A binder for this Fic family protein from Bacillales faces a mixed chemical problem: a long, mostly helical surface where aromatic and aliphatic side chains lie among charged ones. Covering nonpolar groups is generally favorable, but taking water away from a charge is costly unless a partner replaces it.

Target sequence: MLLYPSGGLAPELPIFFLSEELEKERFKYYSLLNRVRGIGKLEPDWRSWILFFLSCTERMAERQYDKLDQAEQLYESGLQSIEQPATQKVWGALFESPIATVNQIEKTTRLAPVTIRKSLKQLTELNMVFGDDRQRNRRYYHYDLIRIMSE

Starting design, a minibinder of 75 residues: QRRSEELEEAYERLENILRKMDRKARTSGLSRYLRDFFREPADELEEALDSADDDDDEEDKAIARRAISFLKSFL

Backbone model:
Amino acid sequence: MLLYPSGGLAPELPIFFLSEELEKERFKYYSLLNRVRGIGKLEPDWRSWILFFLSCTERMAERQYDKLDQAEQLYESGLQSIEQPATQKVWGALFESPIATVNQIEKTTRLAPVTIRKSLKQLTELNMVFGDDRQRNRRYYHYDLIRIMSE
Amino acid sequence: QRRSEELEEAYERLENILRKMDRKARTSGLSRYLRDFFREPADELEEALDSADDDDDEEDKAIARRAISFLKSFL
């Protein structure tokens, strides 16, 4: 699952979260292409459309690469602050699910809940995750990753 | 000729960043994430190419075909 603690970005960033980011980029992508396709003009130059399309796709790819690179750097940087192997697994699980409960992390890591809660306390003390005010089903937020993927 | 150079350069820049993105996604296990990203542009180019008429420059169409083939290679 999240099996690259020393070698790179966790392999399974949440697909739902990434799909949501792709949808945001898709709107921007279509907006730019629609402008070339003649919003305000009836018959746009096909060559100009192709050039704009290639350039637009390039810029969107650069943004996605930058996000992936930043997430990878965040993951590796966090591992440098974490000594406990269990806490390293929990850190990786928060890349799969940037907003997660203990139950969700248990499914990802197969760690006992008591171990997960201890690890989340350690991560909270390091200011790497933030739990809400709930007494039950507390949600832990990985705001740095959410910010990277949302920009 | 200058026009053809501009499109070729744009294609080369796109090719470079897509290869980097694919490599990063492979090392992070996010290849499924990128299939949608490659599919949409490939579909758009195919649709545009199908709409092109005989008067449109064949060299530009060839660049579009190369881009389509390249994008699909990641699927």

All structures and binding effects here are inferred by computation, not observed in experiments. The binder's first and second helices lie along the site, and a loop and the start of its third helix meet target Trp46 and Arg47. Replacements are always in the binder, and each variant is built from and compared with the best design so far.

## Variant 1: position 6

Leucine in place of Glu6 leaves computed binding about the same and is not kept. Either side chain rests against target Leu51 from the first helix, so the carbon stem of glutamate may already cover it adequately. The binder shifts and its Tyr33 meets target Met149, without evident benefit.

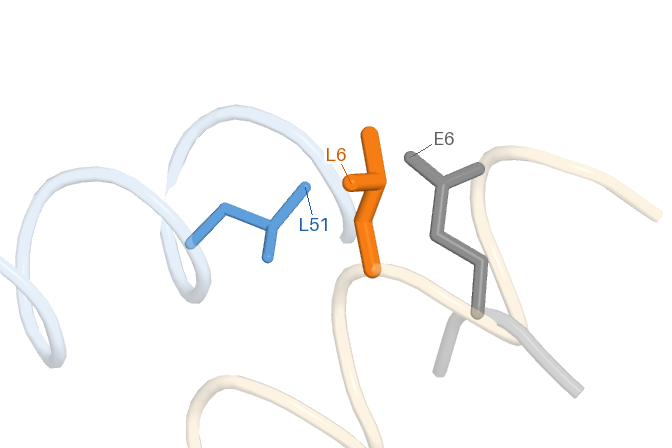
Leucine (new side chain, orange) in place of Glu6 (old side chain, gray), with target Leu51 (blue). In every panel, a dashed line is a polar contact in that particular model; a bond that most other predictions lack is treated as absent in the text.

## Variant 2: positions 37 and 60

With valine in place of both Phe37 and Asp60, the modelled interface improves. In the second helix, Val37 retains the contacts with target Met60 and Gln64 and adds target Phe17. In the third, Val60 gives up a salt bridge to target Arg47 but still lies against that residue and target Trp46, and now reaches target Ile50.

The binder also moves, bringing its Ala25 onto target Leu68 and its Arg32 into a hydrogen bond with the backbone of target Glu96. Compact nonpolar side chains may let it settle better, though neither replacement can be credited alone. Both are carried forward.

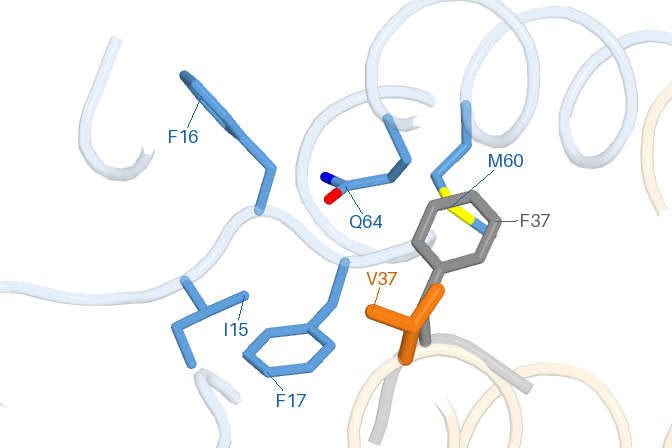
Valine in place of Phe37, with the old binder overlaid on the new pose, near target Phe17, Met60 and Gln64.

## Variant 3: positions 27 and 51

Isoleucine in place of Thr27, with tyrosine in place of Ser51, ranks about level, and neither is retained. Residue 27 still only grazes target Glu72, and residue 51 still leans on target Arg37. The added bulk finds no new partner.

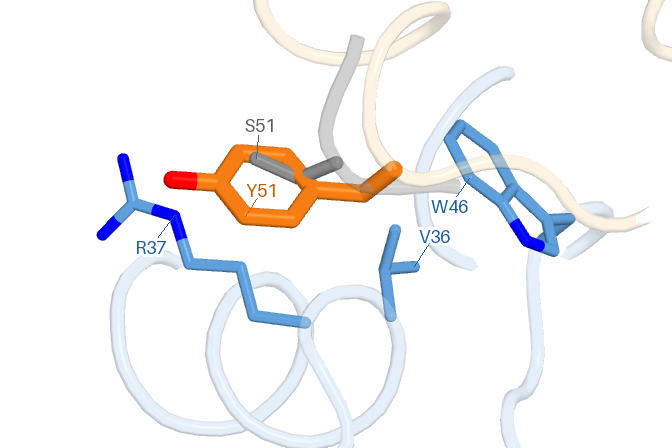
Tyrosine in place of Ser51, with target Val36, Arg37 and Trp46.

## Variant 4: positions 44 and 53

Histidine in place of Glu44 and asparagine in place of Asp53 are together predicted to be harmless, but are not adopted. Histidine touches target Phe53 as glutamate does, while loop residue 53 loses its faint contact with target Val36 and Pro44. Neither negative charge appears essential.

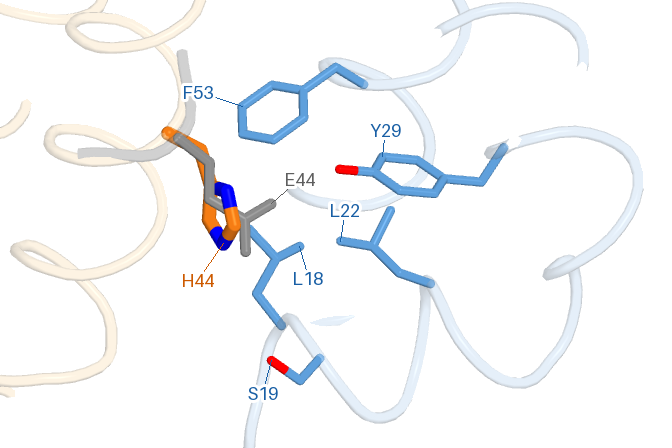
Histidine in place of Glu44, with target Leu18, Tyr29 and Phe53.

## Variant 5: position 41

Glutamine in place of Pro41 brings a large predicted loss and is discarded. Proline, in the second helix, nestles against target Leu18, Phe53 and Thr57, whereas glutamine only skims target Phe53, Thr57 and Met60. Binder Arg32 loses its hydrogen bond, and binder Val37 parts from target Gln64. In this design, a longer polar side chain apparently fails to reproduce the close fit of the small ring.

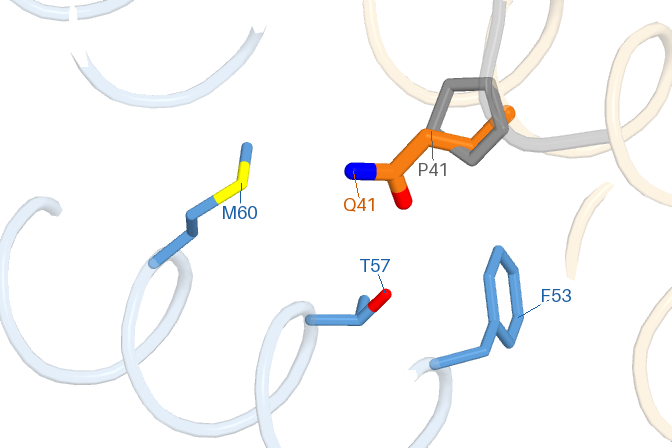
Glutamine in place of Pro41, with the old binder overlaid on the new pose, near target Phe53, Thr57 and Met60.

## Variant 6: position 24

Computed binding goes down with methionine in place of Lys24, so lysine stays. From the first helix, both side chains lie along target Tyr65, Leu68 and Asp69, but only lysine forms salt bridges with target Asp69 and Glu72. Since that packing survives, the missing charge is the likely cause, although the contacts of binder Ala25 and Arg32 also disappear.

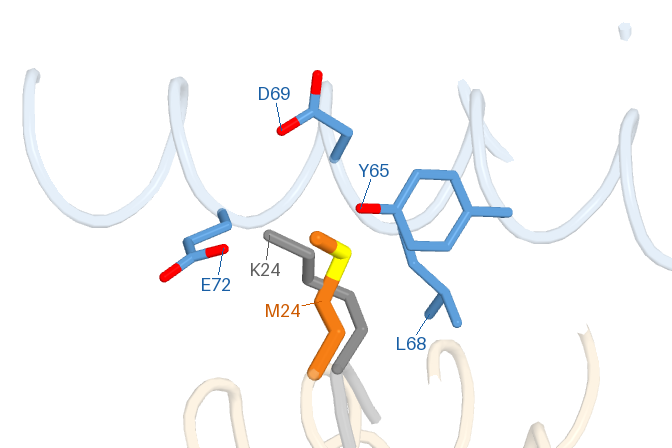
Methionine in place of Lys24, with target Tyr65, Leu68, Asp69 and Glu72.

## Variant 7: position 21

Isoleucine in place of Met21 makes little difference to the ranking and is set aside. It keeps target Ala61 and exchanges target Gln64 for Tyr65. Binder Phe38 gains a contact while binder Ile17 and Ala25 each give one up, so the changes may simply cancel.

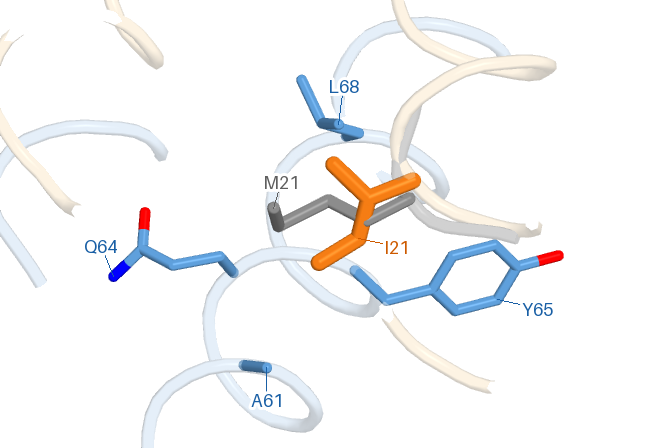
Isoleucine in place of Met21, with target Ala61, Gln64, Tyr65 and Leu68.

## Variant 8: position 4

With aspartate in place of Ser4, computed binding holds steady, and serine remains. Both residues sit at the fringe of target Arg47. A salt bridge to that arginine does appear, but from binder Glu6, while binder Ala48 loses touch with target Trp46. Placing an acid near a base does not ensure that they pair.

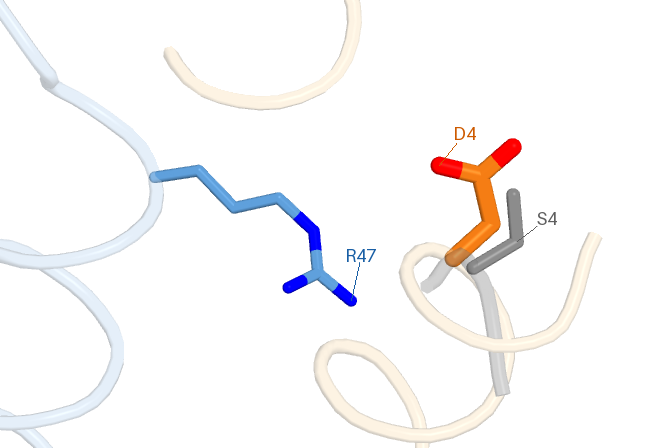
Aspartate in place of Ser4, with target Arg47.

## Variant 9: positions 4 and 45

Given glutamate in place of Ser4 and glutamine in place of Leu45, the modelled interface deteriorates sharply, and both are dropped. Residue 4 remains marginal to target Arg47. Gln45 lies where leucine did, against target Trp49 and Phe53, putting a polar amide on aromatic surface. Contacts also rearrange elsewhere, and binder Arg3 loses a backbone hydrogen bond with target Arg47.

The cost of burying the amide is a plausible explanation, especially as aspartate is tolerated at position 4, but neither replacement is tested alone.

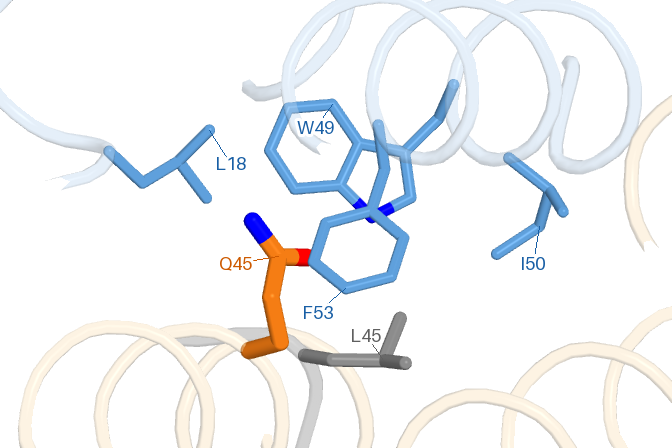
Glutamine in place of Leu45, with target Leu18, Trp49, Ile50 and Phe53.

## Variant 10: position 30

Methionine in place of Leu30 ranks higher and joins the best design so far. Leucine, early in the second helix, reaches only target Leu68. Methionine keeps that contact and extends to target Phe95, Leu145 and Met149, probably because its flexible, unbranched chain can follow this nonpolar surface.

Nearby, binder Met21 gains target Leu68 and binder Ser28 gains target Glu72. The predicted gain comes despite lost contacts at binder Ile17, Ala25 and Arg32.

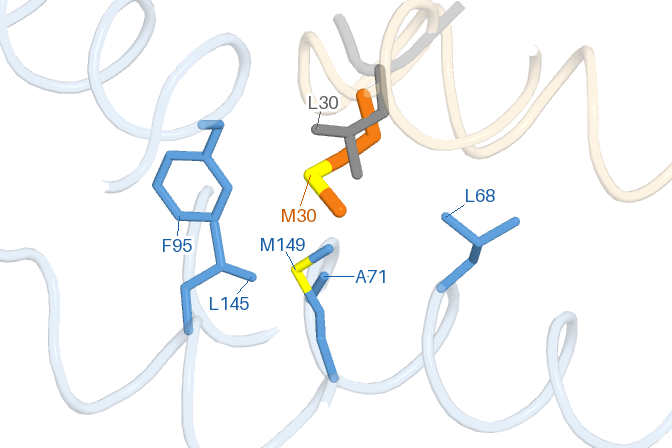
Methionine in place of Leu30, with target Leu68, Phe95, Leu145 and Met149.

## Variant 11: position 41

Glutamate in place of Pro41 is predicted to be very harmful and is rejected. It forms a hydrogen bond to target Thr57 and touches target Met60, but gives up proline's packing against target Phe53 and Thr57. Binder Met30 and Tyr33 lose contacts too. The hydrogen bond probably cannot repay the cost of drawing a carboxylate into largely nonpolar surroundings.

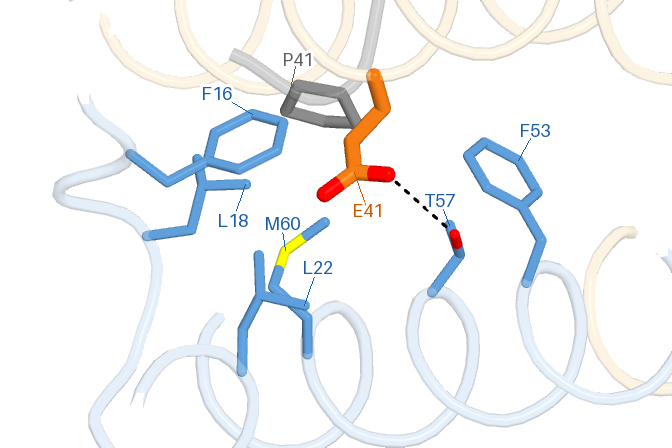
Glutamate in place of Pro41, with target Phe53, Thr57 and Met60.

## Variant 12: position 30

Phenylalanine in place of Met30 ranks lower, so methionine is retained. The ring makes no lasting contact with the target, abandoning the patch around target Phe95 and Leu145, and binder Met21, Ser28 and Glu40 also lose interactions. Shape seems to matter as well as hydrophobicity: a rigid ring may not fit where a flexible chain does.

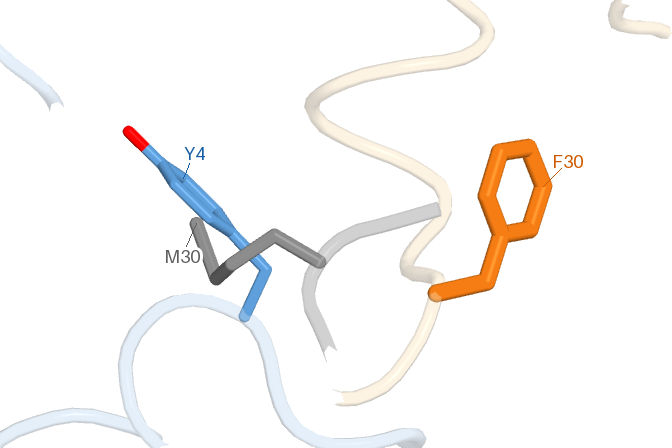
Phenylalanine in place of Met30, with the old binder overlaid on the new pose and target Tyr4 drawn.

## Variant 13: position 28

Leucine in place of Ser28 is predicted to be helpful and is carried forward. At the end of the first helix, serine touches target Glu72 and Tyr75. Leucine holds these and adds target Leu68 and Ala71, plausibly enlarging the nonpolar cluster beside binder Met30. Binder Ile17 and Ala25 regain target Glu58 and Leu68 respectively, although binder Glu40 loses a hydrogen bond to the backbone of target Phe17.

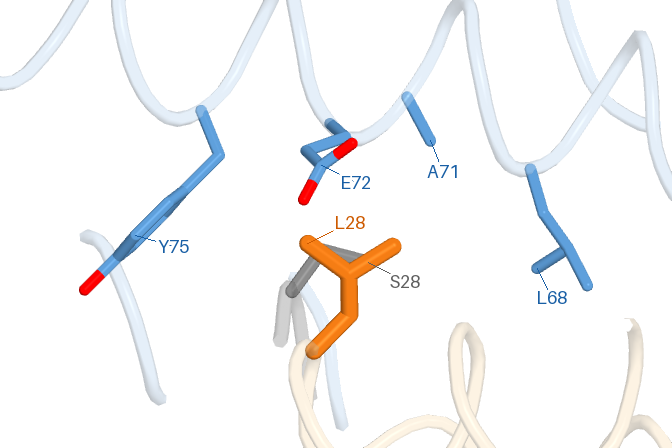
Leucine in place of Ser28, with target Leu68, Ala71, Glu72 and Tyr75.

## Variant 14: position 3

Glutamate in place of Arg3 yields neither a predicted gain nor a loss and is not kept. It turns a close approach of like charges into a salt bridge with target Arg47 and preserves the backbone hydrogen bond, while binder Lys24 loses some packing against target Glu72. The contacts do not clearly explain why better charge pairing earns nothing.

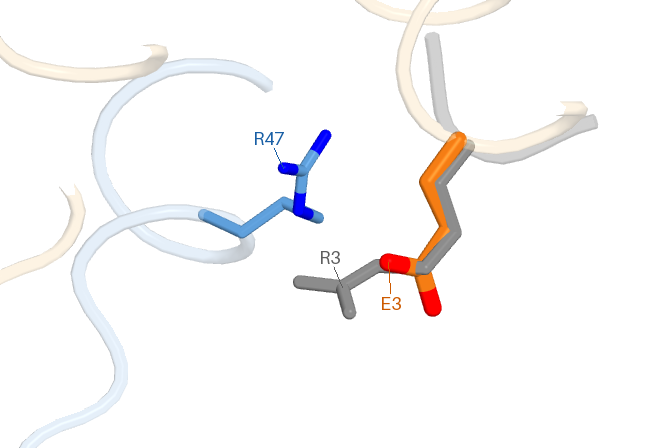
Glutamate in place of Arg3, with target Arg47.

## Variant 15: position 11

With valine in place of Tyr11, the modelled interface deteriorates, and tyrosine stays. Valine sits against target Leu54, which tyrosine only brushes, and binder Phe38 gains target Met60 and Ala61. Along the first helix, however, binder Leu14 and Ile17 lose target Glu58, and binder Lys24 loses packing against target Glu72. The closer local fit may come at the expense of how the whole helix sits.

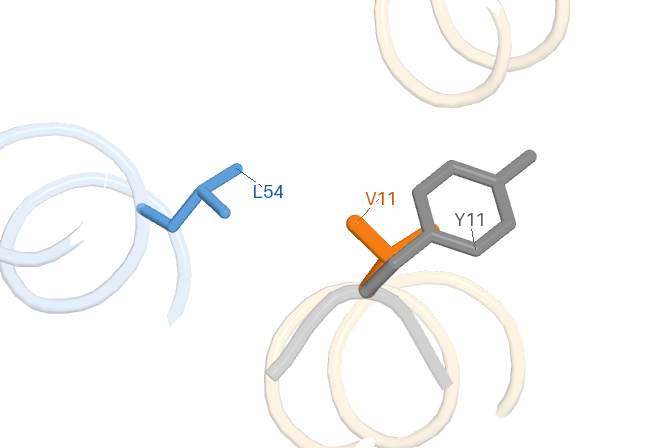
Valine in place of Tyr11, with target Leu54.

## Variant 16: positions 34 and 41

Valine in place of Leu34, together with glutamine in place of Pro41, leaves computed binding essentially unchanged, and neither is adopted. The shorter Val34 nearly loses target Leu68, and binder Glu40 no longer rests on target Leu18. Gln41, however, now fits against target Leu18, Phe53, Thr57 and Met60.

Glutamine's large predicted cost in variant 5 therefore depends on context. Val34, or the Met30 and Leu28 acquired since, may help accommodate it, but these possibilities cannot be separated.

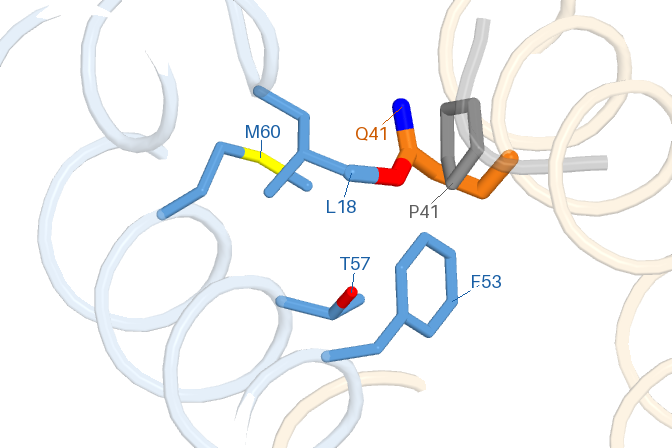
Glutamine in place of Pro41, with target Leu18, Phe53, Thr57 and Met60.

## The design and its site

The best design overall ranks far higher than the start, and its interface is predicted with confidence. It carries leucine in place of Ser28, methionine in place of Leu30, and valine in place of both Phe37 and Asp60.

Final sequence: QRRSEELEEAYERLENILRKMDRKARTLGMSRYLRDVFREPADELEEALDSADDDDDEEVKAIARRAISFLKSFL

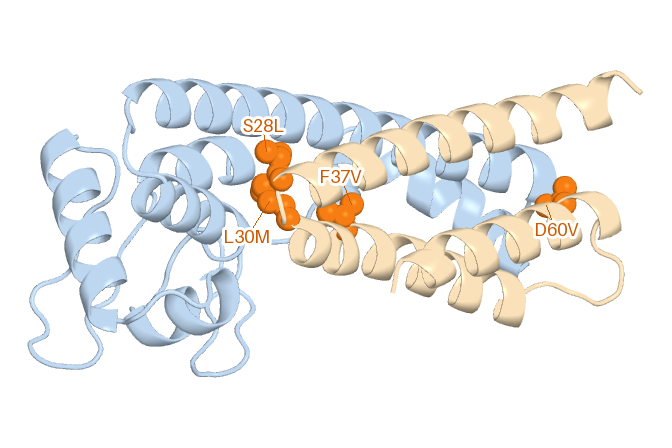
The whole final complex, with the target pale blue, the binder pale orange and the side chains that differ from the start as orange spheres.

The predictions favor nonpolar side chains shaped to their patch: leucine at binder position 28 against target Leu68 and Ala71, and flexible methionine at 30 reaching target Phe95, Leu145 and Met149. Valines at binder positions 37 and 60 are favored as a pair. Around target Trp49 and Phe53, the safest choices are binder Leu45 and Pro41, although glutamine at 41 is tolerated in one setting. Charge appears most useful at binder Lys24, opposite target Asp69 and Glu72, whereas extra acids near target Arg47 bring no predicted benefit.

The models argue against a carboxylate at binder position 41, phenylalanine at 30, removing the charge at 24, shrinking Tyr11 to valine and, less certainly, a polar side chain at 45.